Substitutions in a minibinder against a NifU N-terminal domain protein

The target is the NIF system FeS cluster assembly NifU N-terminal domain-containing protein from Pseudomonadota.

Target sequence: MDIKQLYKKTILEHNRNPLNYGASDNYTHKAEGINAICGDQVFIYITIVNKVIMQMSFDGESCAISTASSSIMTQFLTGKTIKQAQSLFNDFCLMMDKNSNIDSVESLGEVNALAGVKNFPARIKSATLCWHTMNAALLGEKTATTE

Starting binder sequence: PEDDFDLSDPEGREAFLDYVEILKELKGSPFGGKRRQRELDELVKYYKNYPDDKEFKEAVEEVLR

Computed backbone of the complex, before any changes:
């Protein structure tokens, strides 16, 4: 399966059955991400115990790409430490850089399916919004943007 | 959304058609389908304002079938 077919299948699966969708009643960290240009809004809720991400969920109204990225990210980062999540955030931003020729990073595992979003340069921010929001939540910040 | 997809570029037209196909698959979904339908409607409005390109318009209609 080539990278184009992989990202399309991935977007479909995660929009039909998003993982970890829903506001959390019992979180330790939370942030809101807004892409003001397209009107995407994402909330990331994180429960951290002893520096480990025990639970991560997302909520909000966003495009199909943002929803799929949020579903993948929340599932992928559950069980990671804060430091691992921050390192993976940096790896994801490197992969998604429109000027990079990096389409796969071993540490990102199934997140690499999102590399095909670079075929839609205007939608890269849709894929990264939830990751920036997650990072803001870990830093204790209330809001994030992709710029 | 006029800067979303570059429809003057063949890669941009292909990307647009791919995304329209994804939204068509999702618009009837019980989970988020209304959001996907609104998103699809906006993209269709955008393509209707594109200069007269019969091959592209036919490709969009084929995907929407």
């Amino acid at each position: 399966m080539d990278i184009k077919q992989l990202y399309k299948k991935t977007i479909l699966e995660h929009n039909r059955n998003p993982l970890n969708y829903g506001a959390s009643d019992n979180y330790t960290h939370k942030a809101e991400g807004i892409n003001a240009i397209c009107g995407d809004q994402v909330f990331i809720y994180i429960t951290i115990v002893n520096k480990v991400i025990m639970q991560m969920s997302f909520d909000g109204e966003s495009c199909a790409i943002s929803t799929a990225s949020s579903s993948i990210m929340t599932q992928f980062l559950t069980g990671k430490t804060i430091k691992q999540a921050q390192s993976l955030f940096n790896d994801f931003c490197l992969m998604m850089d429109k000027n990079s020729n990096i389409d796969s990073v071993e540490s990102l595992g199934e997140v690499n399916a999102l590399a095909g979003v670079k075929n839609f340069p205007a939608r890269i921010k849709s894929a990264t919004l939830c990751w920036h929001t997650m990072n803001a939540a870990l830093l204790g910040e209330k809001t994030a943007t992709t710029e | 959304p006029e800067d979303d997809f570059d429809l003057s570029d063949p890669e941009g037209r292909e990307a647009f058609l791919d995304y329209v196909e994804i939204l068509k698959e999702l618009k009837g979904s019980p989970f988020g389908g209304k959001r996907r339908q609104r998103e699809l409607d906006e993209l269709v409005k955008y393509y209707k304002n594109y200069p007269d390109d019969k091959e592209f318009k036919e490709a969009v209609e084929e995907v929407l079938r």

All structures and binding outcomes here come from computation, and none has been measured.

Design 1. What does E14N do? In the starting binder, E14 of helix 1 rests against target K4 and forms a salt bridge with it. Prediction: The design ranks about level with the baseline, the best design so far, which remains the starting binder. The shorter, neutral asparagine finds no lasting contact with the target, suggesting that this salt bridge contributes little.

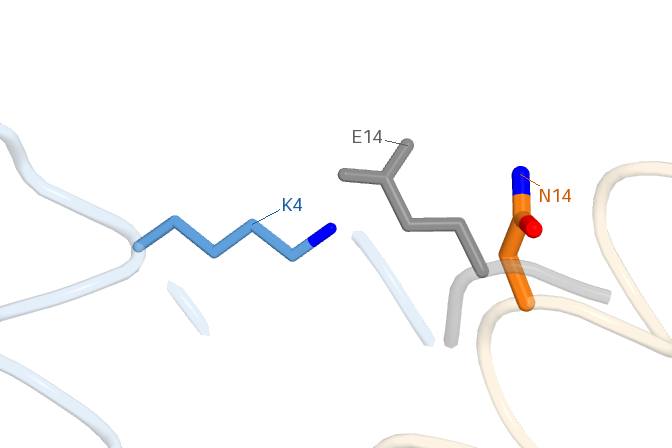
E14N beside target K4, with the old side chain in gray, the new one in orange and target residues in blue. The close-ups each come from a single predicted structure, whose polar contacts are dashed; the text counts only contacts that most of the models share.

Design 2. How does the binder respond to F5H? F5, in the loop before helix 1, lies against target F120. Prediction: The substitution is tolerated without gain and is not kept. Histidine still meets F120, probably because it also offers a flat aromatic ring. Binder Y19 and E39 lose their contacts with target R123, at no evident overall cost.

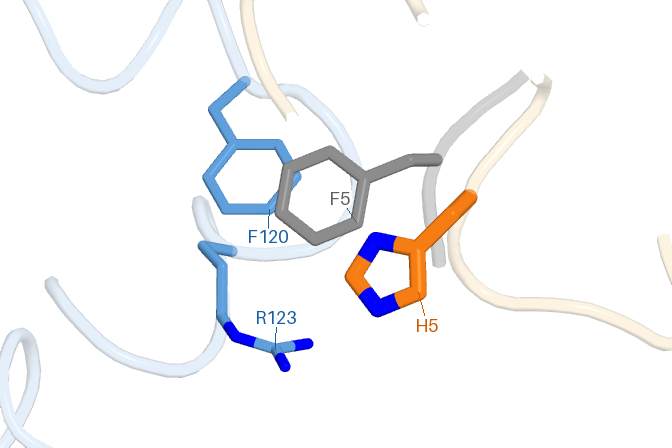
F5H with target F120 and R123.

Design 3. What follows from R35M? Binder R35, in helix 2, makes salt bridges with target D40 and E61 and leans on S62. Prediction: The ranking hardly moves, and the baseline stands. Methionine rests on E61 but cannot form salt bridges, and binder I22 loses contact with target I11. A positive charge at position 35 seems dispensable despite the acidic neighbors.

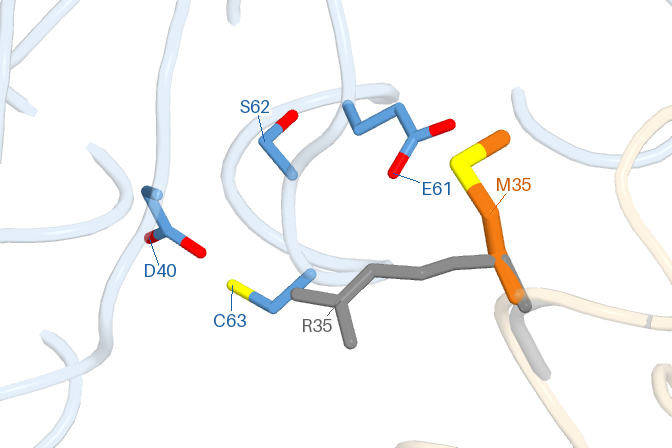
R35M with target D40, E61, S62 and C63.

Design 4. What is the effect of E25Q? In helix 1, binder E25 sits against target L12 and pairs its charge with R16. Prediction: The predicted effect is neutral, so E25 stays. Glutamine keeps the L12 contact, and a backbone hydrogen bond with R16 replaces the salt bridge. Its similar length and shape may be enough to preserve the fit.

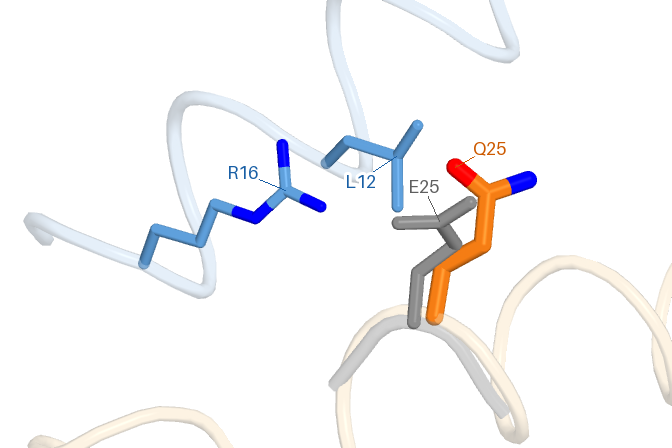
E25Q with target L12 and R16.

Design 5. How does D4T fare? D4, in the binder's N-terminal loop, forms a salt bridge with target R123. Prediction: This design performs much like the baseline in silico and is set aside. Threonine only grazes target A122, while binder E2 picks up a salt bridge with target K125. The acidic loop may be able to trade one charged partner for another.

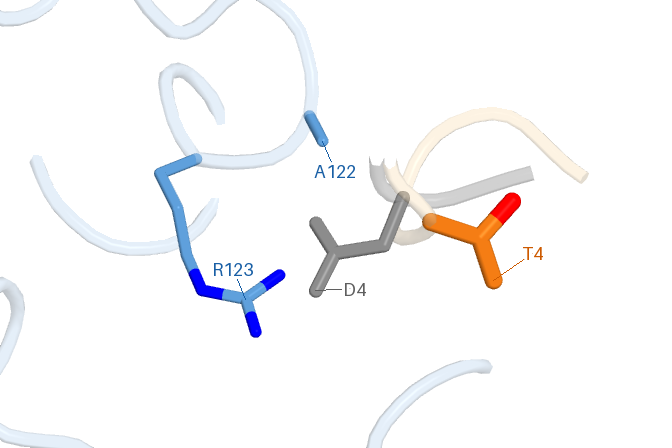
D4T with target A122 and R123.

Design 6. What happens with G28D? Binder G28, in the loop after helix 1, has no persistent target contact. Prediction: The substitution is tolerated but brings no advantage, leaving the baseline unchanged. Aspartate finds no partner either, and binder I22 comes away from target I11. This position probably lies too far from the target for the added charge to matter.

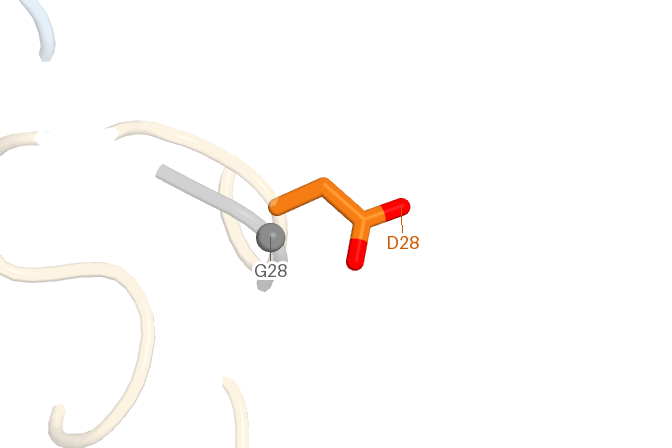
G28D, with no target residue near enough to draw.

Design 7. What does L23P do? Binder L23 belongs to helix 1 and only brushes target A64. Prediction: The substitution is predicted to be severely damaging and is dropped. The binder can no longer be placed on the target with confidence. Proline lacks the backbone NH needed for helical hydrogen bonding, so it probably distorts the helix that presents binder Y19, I22 and L26 to the target.

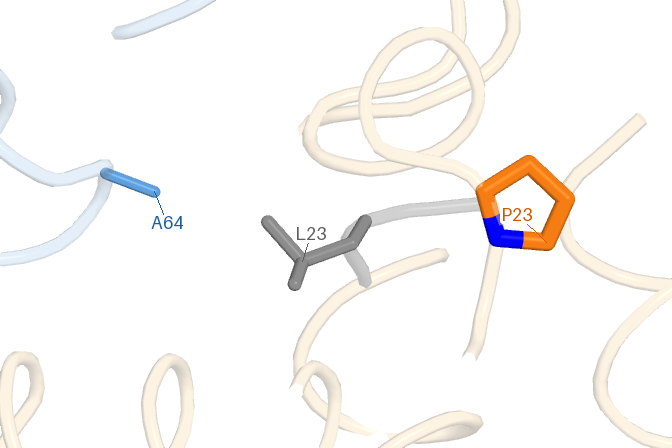
L23P near target A64, with the variant laid onto the earlier design's pose.

Design 8. How do D3F and D18L act together? Binder D3, in the N-terminal loop, skims target A122. D18, in helix 1, forms salt bridges with target K4 and K8 and rests on K8. Prediction: The pair ranks about the same as the baseline, and neither is kept. F3 has no stable target contact. L18 nestles against target Y7, K8 and F120, while binder E21 adds packing on K8 and E25 gains a salt bridge to it. New nonpolar contact may offset the lost charge, though the two substitutions cannot be separated here.

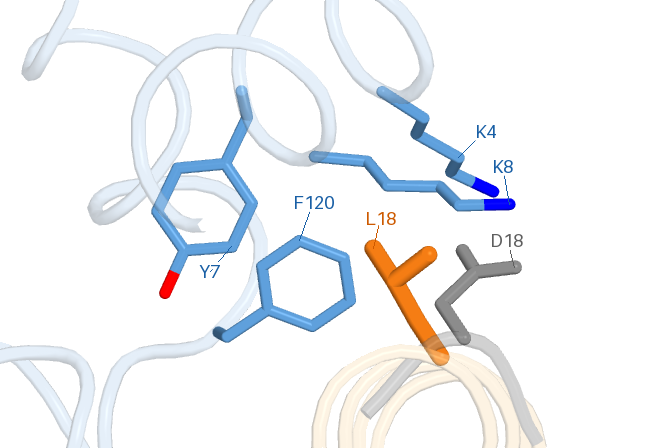
D18L with target K4, Y7, K8 and F120.

Design 9. What follows from L26I? Toward the end of helix 1, binder L26 lies against target L12, N15 and R16. Prediction: The design ranks lower, so leucine stays. Isoleucine retains L12 and N15 but no longer reaches R16. The two side chains are equal in size, which points to shape: isoleucine branches closer to the backbone and may suit both this surface and the helix less well.

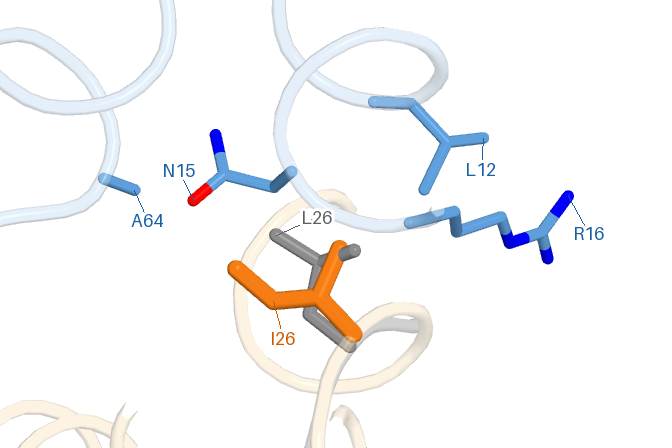
L26I with target L12, N15, R16 and A64.

Design 10. How does R35K fare? Binder R35 reaches from helix 2 to pair with target D40 and E61 and to touch S62. Prediction: There is no appreciable effect, and arginine is retained. Lysine keeps the S62 contact but neither salt bridge, despite its positive charge. Together with R35M, this suggests that these salt bridges add little to predicted binding.

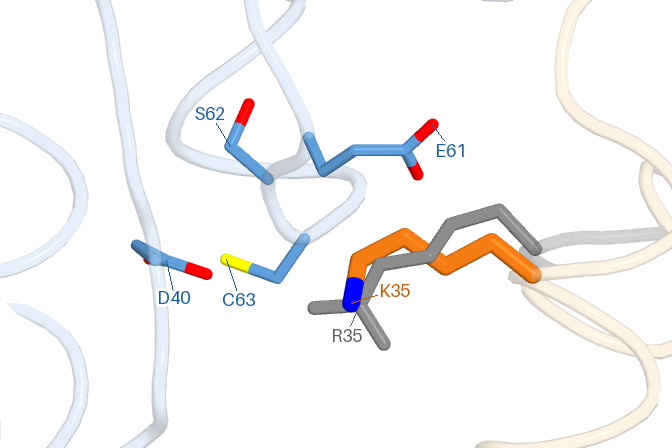
R35K with target D40, E61, S62 and C63.

Design 11. What happens when D18L is combined with K45E? Binder D18 pairs with target K4 and K8, whereas K45, in helix 2, has no lasting target contact. Prediction: The combination ties with the baseline and is not carried forward. L18 lies against target K8 and F120, and binder E21 and E25 again gain contacts with K8. E45 stays clear of the target, which may explain why the design accommodates a charge reversal there.

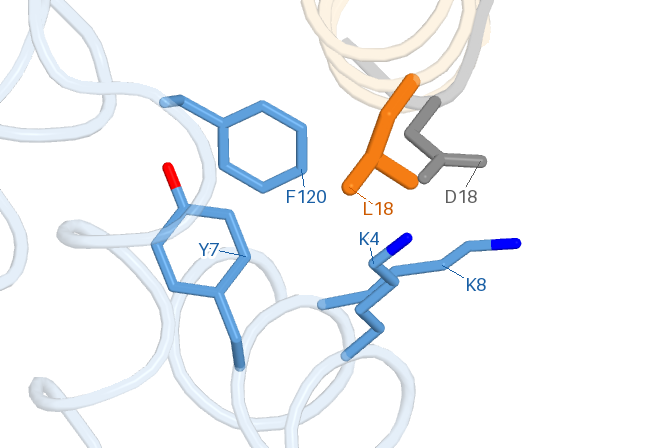
D18L with target K4, Y7, K8 and F120.

Design 12. What is the joint effect of E2P and L43Y? Binder E2, in the N-terminal loop, has no regular partner on the target, and L43, in helix 2, just brushes target R123. Prediction: The design outperforms the baseline in silico and replaces it, carrying both substitutions forward. Y43 hydrogen-bonds to R123, while P2 makes no persistent target contact. Binder Y19 loses its hydrogen bond to R123 and E39 its salt bridge; binder D18 gains a hydrogen bond to target Y7, and I22 leaves target K8. Tyrosine's reach and hydroxyl group may suit R123, and proline may stiffen the loop, but neither substitution is tested alone.

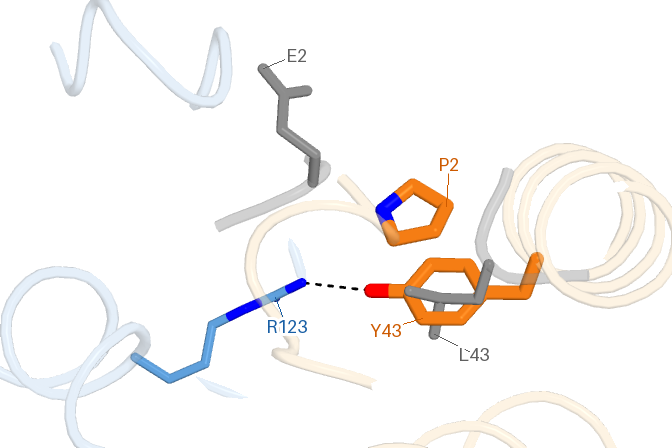
L43Y and E2P, with target R123.

Design 13. What does D18L do by itself? In the new baseline, binder D18 hydrogen-bonds to target Y7, rests against K8 and F120, and forms a salt bridge with K8. Prediction: Leucine is tolerated with no net benefit, so aspartate stays. L18 contacts Y7, K8 and F120, and binder E21 settles against K8. This patch offers aromatic rings as well as a charged lysine, so nonpolar packing and polar bonding may be roughly interchangeable.

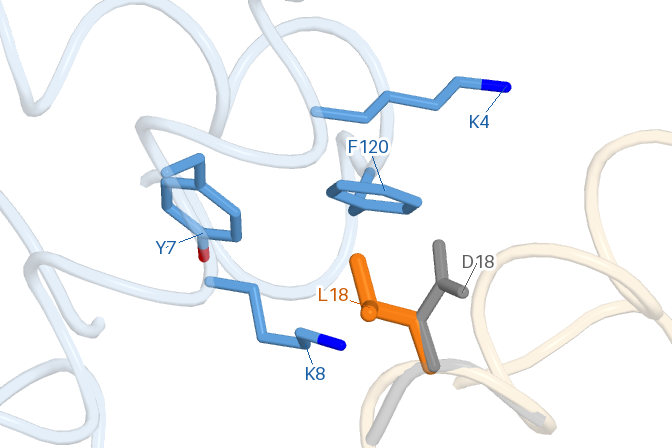
D18L with target K4, Y7, K8 and F120.

Design 14. How does the binder respond to E14D? Binder E14, in helix 1, forms a salt bridge with target K4. Prediction: The ranking is essentially unchanged, as is the baseline. Aspartate keeps the charge but holds no stable target contact, presumably because it is shorter. As with E14N, losing the link to K4 appears to cost little.

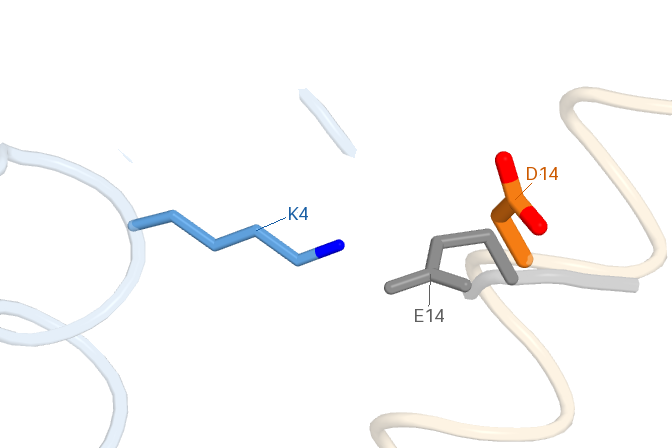
E14D with target K4.

Design 15. What is the effect of F31S? Binder F31, in the loop between helices 1 and 2, lies against target P18 and Y21. Prediction: The predicted effect is negative, and F31 is retained. Serine has no lasting contact with the target, and binder Y19 shifts from target R123 to F120. Proline and tyrosine rings make good partners for an aromatic side chain, and small, polar serine probably leaves that surface uncovered.

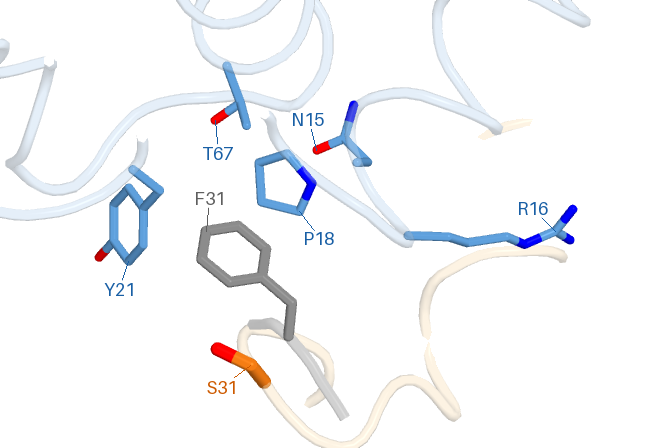
F31S with target N15, R16, P18, Y21 and T67.

Design 16. How does G12I fare? Binder G12 sits in helix 1 without any regular target contact. Prediction: The substitution is predicted to be advantageous and joins the baseline. Isoleucine reaches target P121. Binder Y19 moves from target R123 to F120, binder I22 and E39 regain packing on target K8 and C63 respectively, and binder D18 lets go of target Y7 and F120. The benefit may come from covering the nonpolar proline ring, from replacing a flexible glycine within a helix, or from both.

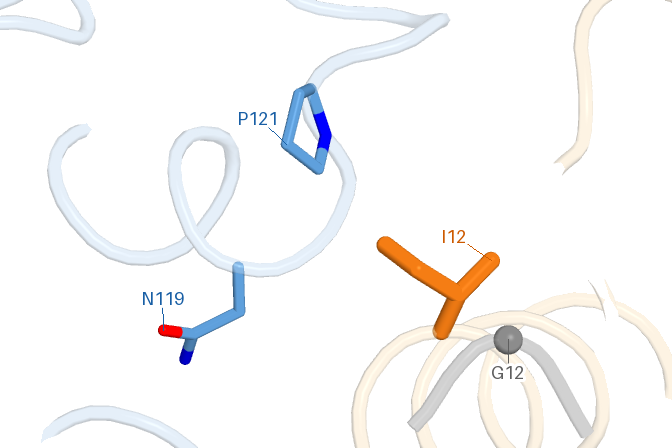
G12I with target N119 and P121.

Design 17. What follows from Y47A? Binder Y47, in helix 2, has no persistent contact with the target. Prediction: The design ranks higher and becomes the baseline. Alanine makes no such contact either, although binder D3 gains a salt bridge with target R123. The contacts offer no clear explanation. Alanine's preference for helices, or the removal of a bulky ring, might help the binder settle into a more suitable shape.

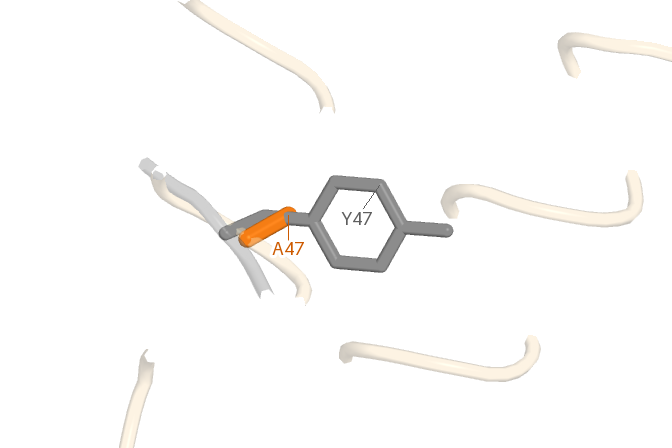
Y47A, with no target residue near enough to draw.

Design 18. What happens with K57V? Binder K57, in helix 3, has no regular partner on the target. Prediction: The design underperforms the baseline by a wide margin in silico and is discarded. Valine also stays off the target, yet the interface rearranges. Binder D3 loses its salt bridge with target R123, F5 leaves target F120, and E39 loses its hydrogen bond to the backbone of target A64. Binder P1 now touches target C38 and makes a backbone hydrogen bond with R123, while binder D4 meets target A122. The effect is presumably indirect: valine favors helices less than lysine does and may disturb the binder's fold.

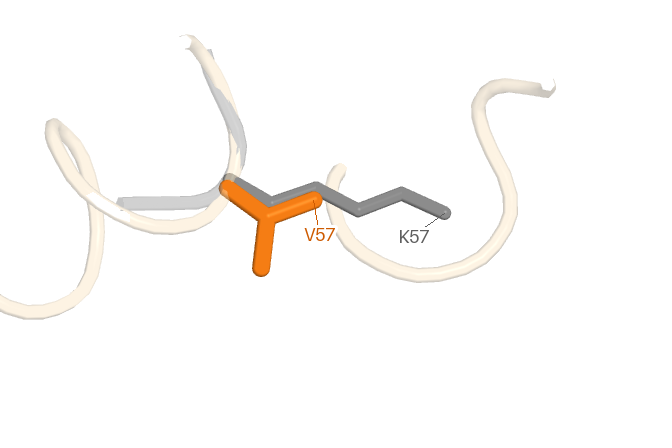
K57V, with no target residue near enough to draw.

The best design overall is design 17, which carries E2P, G12I, L43Y and Y47A. It ranks far higher than the starting binder, and its interface is predicted with confidence.

Final binder sequence: PPDDFDLSDPEIREAFLDYVEILKELKGSPFGGKRRQRELDEYVKYAKNYPDDKEFKEAVEEVLR

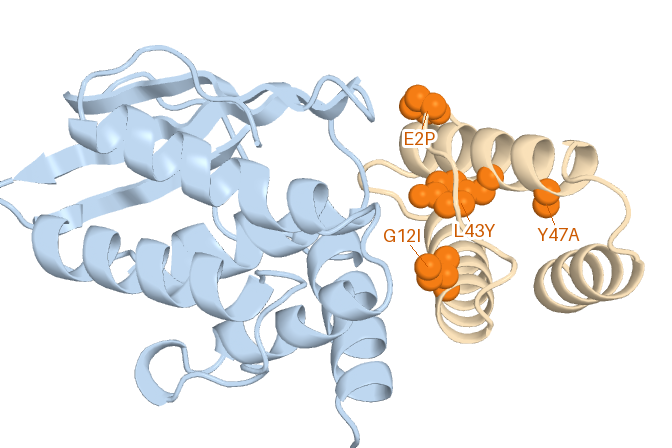
The whole final complex, with the target in pale blue, the binder in pale orange and the side chains that differ from the start as orange spheres.

What does this target want from a binder? The predictions favor nonpolar side chains of the right shape. The clearest cases are an aromatic residue at binder position 31, against target P18 and Y21, and leucine at 26, against target L12 and N15. Target F120 is surrounded by binder F5, A15, Y19 and Y43, with histidine also tolerated at 5. Binder I22 covers target Y7, K8 and I11. Binder Y19 and E39 hydrogen-bond to the backbone of target A64, and binder R36 to target N15 and the backbone of S62. Positions 15, 19, 22, 36 and 39 are never varied, so their importance is inferred from contacts alone.

The predictions also favor isoleucine at binder position 12, alanine at 47, and the combination of proline at 2 with tyrosine at 43. In the final model, P2 rests on target I37 and Y43 hydrogen-bonds to target R123. The contact between binder I12 and target P121 is no longer among the steady ones, so part of that benefit may lie within the binder.

The salt bridges made by binder positions 4, 14, 18, 25 and 35 each appear replaceable. The predictions argue against proline at 23, isoleucine at 26, a small polar residue at 31 and valine at 57. Positions 23 and 57 have little or no contact with the target, so protecting the binder's helices probably matters as much as choosing its contact residues.